Mutating a nanobody against a YCII-related protein

The target is a YCII-related domain-containing protein from Larkinella.

Target sequence: MPTDFLVLFREPDGRTEPHDPVFAQQHQQHWQEWFSKYGQLGKLAGGQALTLEGRVLRRAEEPAEPGPHRVGTEIVGGYLLLKATDLEEATAIIRECPIFEAGGYAEIRPVMSRGNQ

Starting nanobody, numbered sequentially like the target: QVQLQESGGGLVQAGGSLRLSCAASGSTSNIVAMGWYRQAPGKLRELVAAISDGGSTKYADSVKGRFTISRDNAKNTVYLQMNSLKAEDTAVYYCNAKARQWLYDVDYWGQGTQVTVSS

Predicted starting complex, target first:
Amino acid sequence: MPTDFLVLFREPDGRTEPHDPVFAQQHQQHWQEWFSKYGQLGKLAGGQALTLEGRVLRRAEEPAEPGPHRVGTEIVGGYLLLKATDLEEATAIIRECPIFEAGGYAEIRPVMSRGNQ
Amino acid sequence: QVQLQESGGGLVQAGGSLRLSCAASGSTSNIVAMGWYRQAPGKLRELVAAISDGGSTKYADSVKGRFTISRDNAKNTVYLQMNSLKAEDTAVYYCNAKARQWLYDVDYWGQGTQVTVSS
């Protein structure tokens, strides 16, 4: 039975650096190919890229800080919900994705099963 | 498509000030950052300042304390206030907008505006 995995794509906050348009086109092509492959295999259950707007709430009684949350120079740029039989398969699927081409990486976490509700 | 229109460049004496403006039009909903780059003759284009749609800023070390970037989100316009100008600031200044596609940005560029700082 497939299990759900949350994939967090972490990337440098390089949105201020210029991007080579040839690289950008090739990178988007690689994403399209990866999505097509694993979408057809039924492994992709959703996901979105995130904007640079946000709020960080550290304590309920304090004002929100502007987001996104940064750890050093890194941010979470997007997420994906992945269907896989286990963490080893989820890792193999993500190893093929293009996030690594531009200095990004992925954190893969199993989603807890629903309770007996 | 995003179109960028710069204004405000020109000739200025060293120590003087200029304010650059850049208005974005077209498909602006995916713009996540705007900024200014500059290119002097024989040099590579370099970042001057950038501002995200959330208001975070970044500056090149060479302009910190002298230049200020700001954004009017209602007008899709960014400004670069340039104070204490030096001859080394002479360059063509390009407005840049970054439009987010899946986990990577596409850059759009203005045609550039000349800034010349005379002694």

All structures and effects on binding described here are computer predictions, and none has been measured.

If Arg100Leu + Leu103Tyr is introduced into CDR3, the predicted verdict is weaker binding. In the starting design, Arg100 forms a salt bridge with the target's Glu11, while Leu103 lies against its Phe9, Trp31, Ala49 and Gly77. The variant has no reliable pose, and either the lost charge or the larger, more polar ring could be responsible.

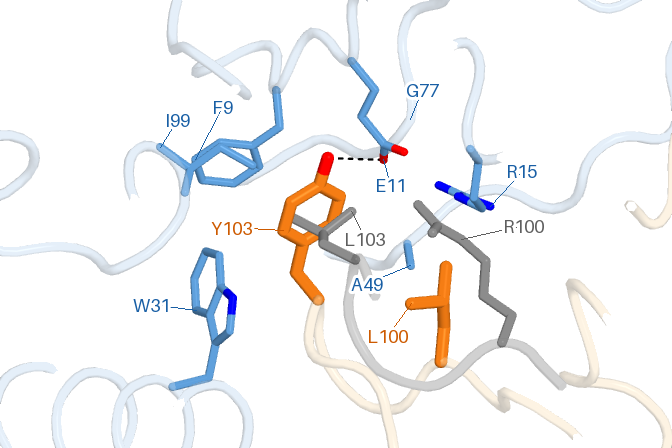
Arg100Leu + Leu103Tyr near the target's Phe9, Glu11 and Trp31, with old side chains gray, new ones orange and target residues blue. Dashes in these pictures mark polar contacts in a single prediction; the text goes by what most predictions agree on, which may be fewer bonds.

The next trial is Gly54Glu + Arg100Gln, and modelled binding worsens. Gly54, in CDR2, only grazes the target's Leu52, Glu53 and Pro66. Glutamate might be repelled by that Glu53, and neutral glutamine cannot preserve Arg100's salt bridge, but the pose is too uncertain to separate these explanations.

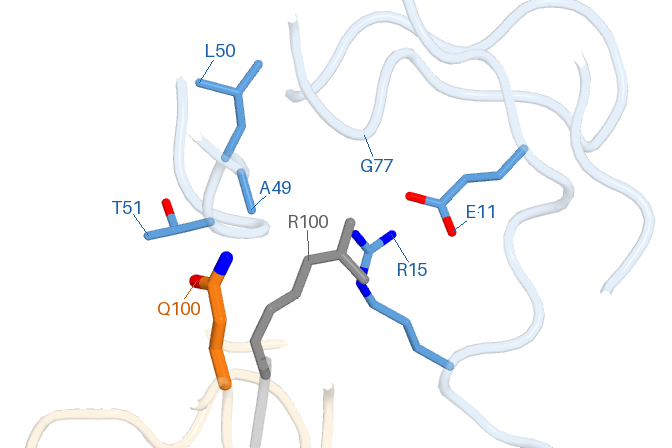
Arg100Gln, overlaid on the earlier pose, near the target's Glu11 and Arg15.

Val32Ala + Leu103Ile gives a predicted loss in affinity. Val32, in CDR1, rests on the target's Leu52, and alanine shortens its reach. Isoleucine keeps position 103 hydrophobic but branches closer to the backbone. No dependable pose emerges, so shape may matter as well as greasiness at one or both sites.

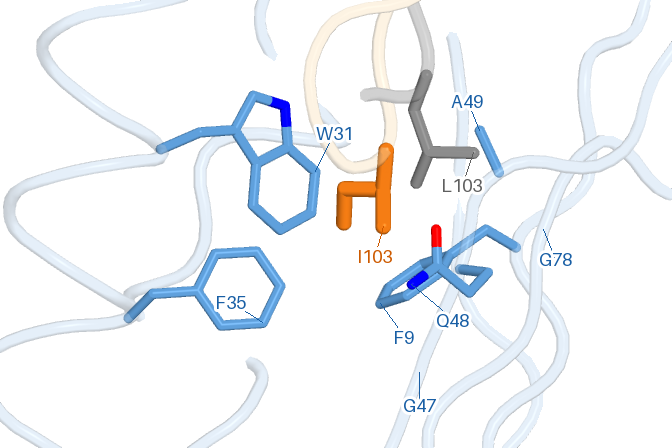
Leu103Ile beside the target's Phe9, Trp31 and Ala49.

With Gly54Asp + Ser56Arg in CDR2, computed affinity increases. Ser56 gives up a hydrogen bond to the target's Arg70, and Arg56 forms a salt bridge with its Asp13, despite lying near the positive Arg15 and Arg70. Asp54 only brushes that Arg15, which the binder's Val32 and Ser52 now lean on. Better charge pairing with this loop is a plausible explanation. Both mutations enter the running best.

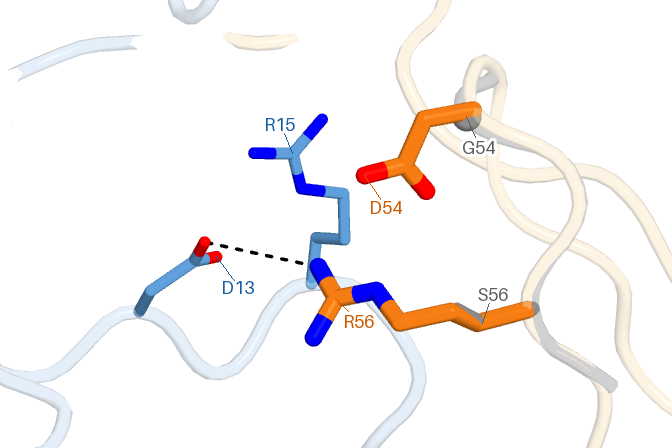
Gly54Asp + Ser56Arg near the target's Asp13 and Arg15, with the old binder overlaid on the new pose.

Per the model, Asp53Trp + Leu103Phe severely impairs recognition of the target. In the running best, Asp53 of CDR2 pairs with the target's Arg15. Tryptophan removes that charge, while phenylalanine may crowd the Phe9 and Trp31 patch that leucine fits. The variant cannot be placed with confidence.

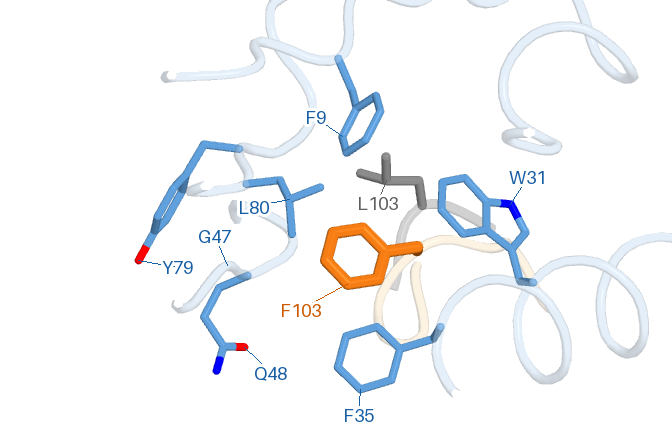
Leu103Phe among the target's Phe9, Trp31 and Phe35.

For Asp105Tyr in CDR3, the predicted takeaway is that binding improves. The aspartate hardly reaches the target, whereas tyrosine lies along its Gly14, Arg15 and His19 and hydrogen-bonds to the Gly14 backbone. A ring with a polar tip seems to suit this loop, even though the binder's Arg100 loses its backbone hydrogen bonds. Tyr105 joins the running best.

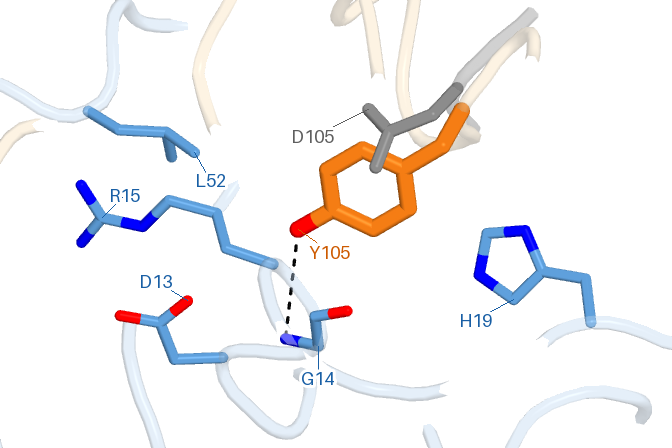
Asp105Tyr beside the target's Gly14, Arg15 and His19.

If Ala33Gly + Arg100His is introduced, binding is expected to be much weaker. Glycine removes the CDR1 methyl group that touches the target's Arg15. Histidine, shorter than arginine and mostly neutral, is probably a poor partner for the target's Glu11. No trustworthy pose shows which loss matters more.

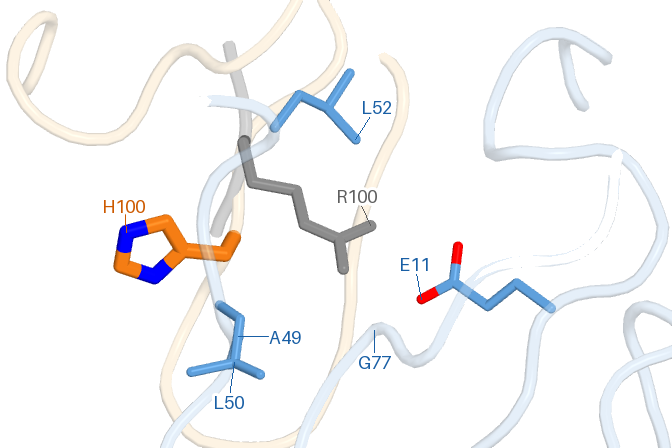
Arg100His near the target's Glu11, Leu50 and Leu52.

Next comes Trp102Tyr + Tyr105Ile, and modelled binding worsens sharply. Trp102 of CDR3 spans the target's helix residues Trp31 and Phe35 and strand residues Phe9, Gln48 and Ala49. Tyrosine offers less surface there, and isoleucine lacks the hydroxyl of Tyr105. Both are plausible costs, though the new pose is unresolved.

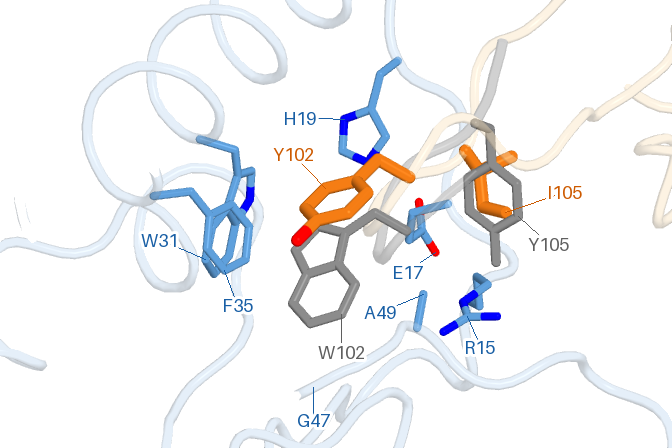
Trp102Tyr + Tyr105Ile near the target's Arg15, His19, Trp31 and Phe35.

Arg100Thr alone gives a large predicted loss in affinity. Arginine reaches the target's Glu11 on a strand and rests against its Leu52, whereas the short, neutral threonine yields no convincing pose. This trial isolates the position, and a need for length and positive charge would also fit the leucine, glutamine and histidine variants.

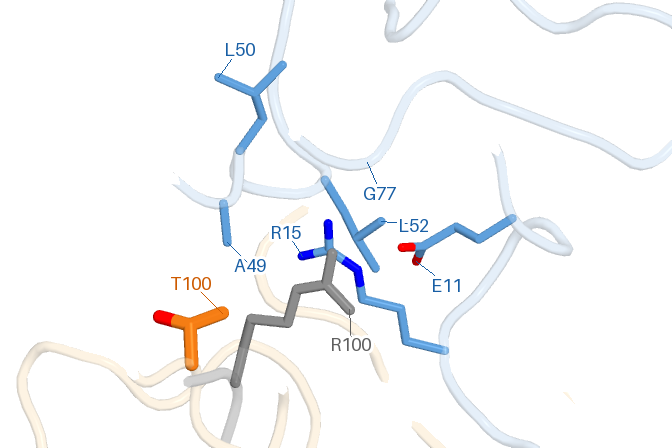
Arg100Thr near the target's Glu11 and Leu52.

When Arg56Ser restores the original serine, computed affinity falls steeply. The salt bridge to the target's Asp13 disappears, and serine finds no lasting partner. The binder's Asp54, which by now pairs with the target's Arg15, loses that bridge too. Arg56 therefore appears to support a network of charges.

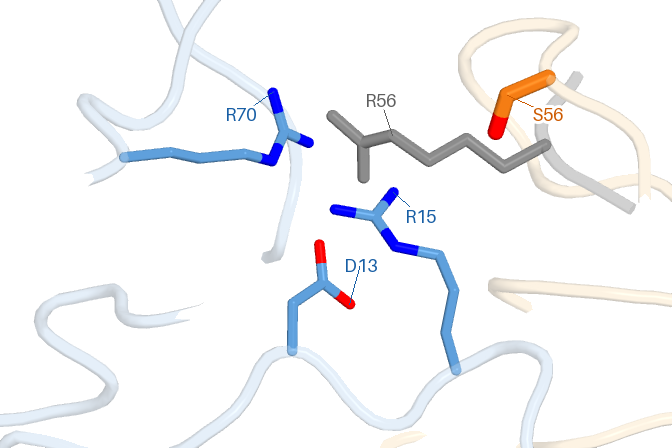
Arg56Ser near the target's Asp13, Arg15 and Arg70.

Per the model, Val32Ile greatly impairs recognition. Isoleucine touches the same target residues as valine, Arg15 and Leu52, while the binder's Ala33, Arg56 and Lys58 each lose a contact and Arg100 and Tyr104 gain some. The extra carbon may nudge the loops out of register, but the contacts do not explain so large an effect.

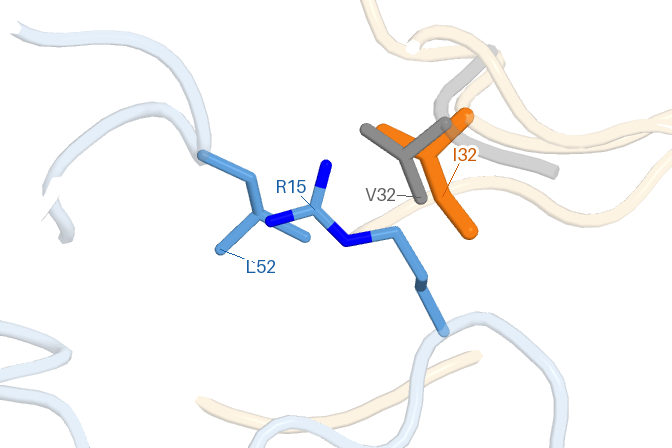
Val32Ile beside the target's Arg15 and Leu52.

For Ser52Asn + Val106Phe, the prediction is that binding deteriorates badly. Ser52 of CDR2 sits against the target's Arg15, and Val106 of CDR3 just skims its Gln28. Both replacements are larger and might cause crowding, but without a credible pose that remains a guess.

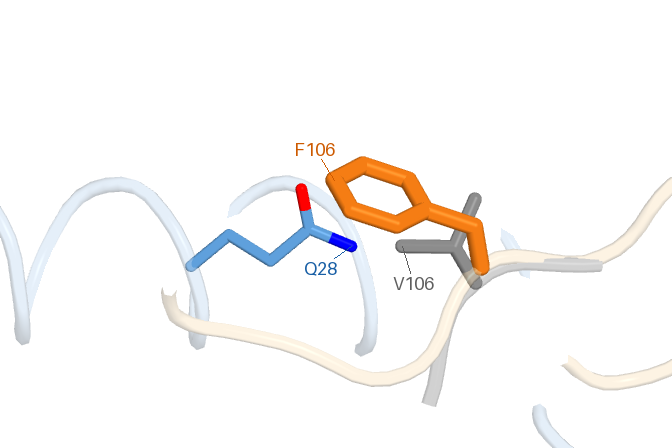
Val106Phe, overlaid on the earlier pose, near the target's Gln28.

If Ala50His + Trp102Asp is introduced, the predicted verdict is impaired binding. Ala50 of CDR2 rests on the target's Thr16, which histidine scarcely touches. Asp102 gives up tryptophan's broad aromatic contact and only grazes the target's Gln28 and Ala49. A small acid seems ill suited to this hydrophobic patch, although the two mutations are not tested apart.

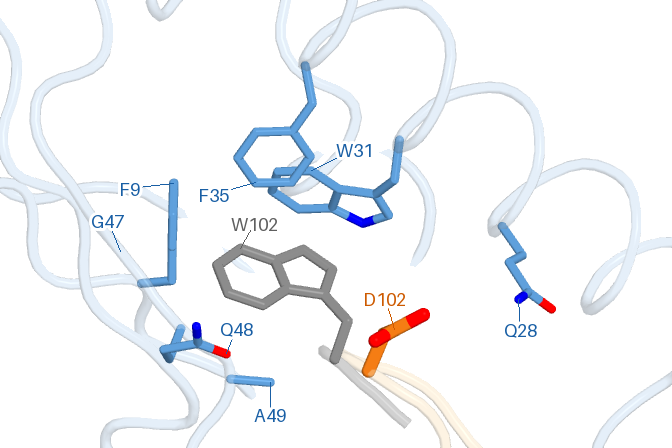
Trp102Asp near the target's Phe9, Gln28, Trp31 and Phe35.

With Asp54Trp, modelled binding worsens greatly. In the running best, Asp54 bridges the target's Arg15 and Arg70, despite the nearby negative Asp13. The variant has no well-defined pose. A bulky neutral ring presumably disrupts the charge network that a small acid can join.

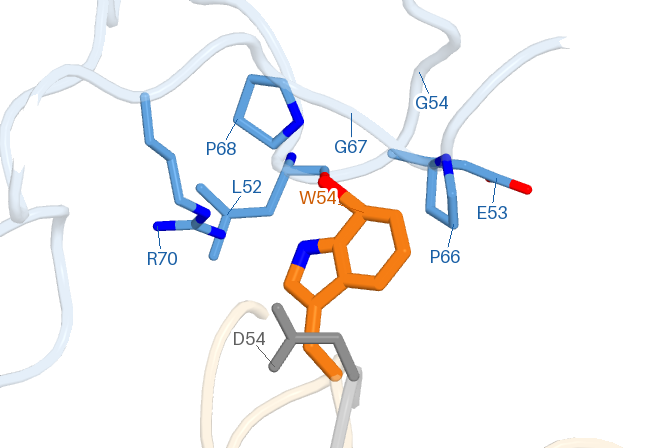
Asp54Trp near the target's Leu52, Glu53, Pro66 and Arg70.

Gln101Pro + Asp107Tyr in CDR3 gives a predicted gain in affinity. Gln101 has no stable contact, and proline only brushes the target's Ala49, though it may stiffen the loop. Asp107 by now barely reaches the target's His19, whereas tyrosine settles against both His19 and the helix residue Ala24. The binder's framework Tyr37 also gains a hydrogen bond to the His19 backbone. Either mutation could contribute, and both enter the running best.

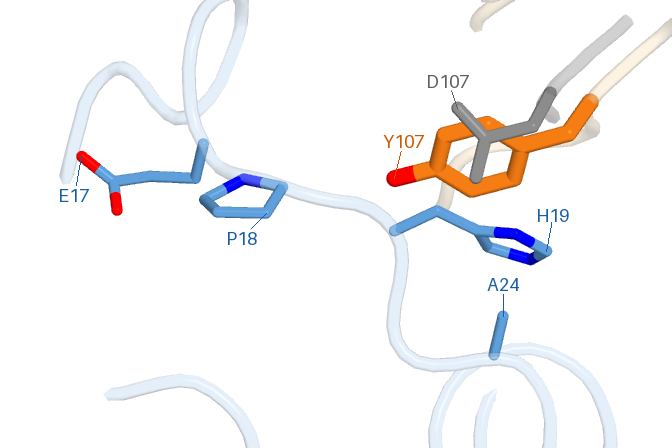
Asp107Tyr beside the target's His19 and Ala24.

The Tyr105Trp variant's computed affinity decreases. Tryptophan covers more of the target's loop, touching Gly14, Arg15 and His19, but loses the hydrogen bond to the Gly14 backbone. The binder's Tyr37 also lets go of that His19. Extra surface apparently does not compensate for these interactions, and Tyr105 stays.

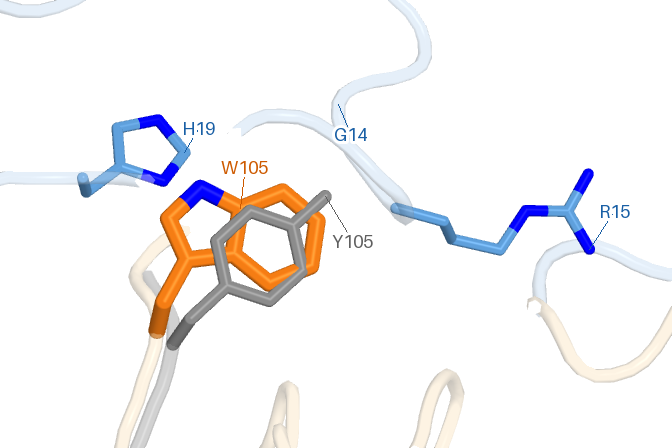
Tyr105Trp beside the target's Gly14, Arg15 and His19.

The best design overall carries Gly54Asp + Ser56Arg + Gln101Pro + Asp105Tyr + Asp107Tyr. It is predicted to bind far better than the starting nanobody, with moderate confidence in the modelled interface.

Final sequence: QVQLQESGGGLVQAGGSLRLSCAASGSTSNIVAMGWYRQAPGKLRELVAAISDDGRTKYADSVKGRFTISRDNAKNTVYLQMNSLKAEDTAVYYCNAKARPWLYYVYYWGQGTQVTVSS

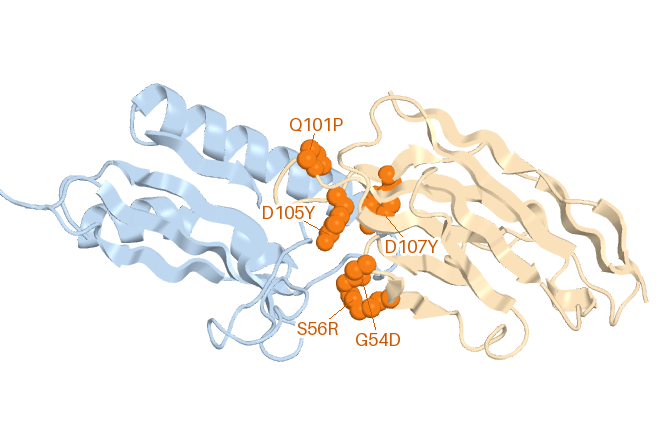
The final complex, with the target pale blue, the binder pale orange and side chains that differ from the start as orange spheres.

For this target, the predictions favor a hydrophobic anchor flanked by matched charges. The binder's Trp102 and Leu103 cover the patch around the target's Phe9, Trp31 and Ala49, with Tyr104 alongside on the helix. Every variant replacing Trp102 or Leu103 fares worse, though each also carries a second mutation. Position 100 favors a long, positive arginine facing the target's Glu11. In CDR2, the favored arrangement is Arg56 opposite the target's Asp13, with small acids at 53 and 54 opposite its Arg15 and, for Asp54, its Arg70.

Along the target's loop from Gly14 to His19, the predictions favor tyrosine at binder position 105, where it can both pack and hydrogen-bond, and tyrosine at 107 together with Pro101. They argue against removing the paired charges, shrinking the aromatic anchor, or adding bulk at binder positions 32, 54 and 105, where even valine to isoleucine or tyrosine to tryptophan carries a predicted cost.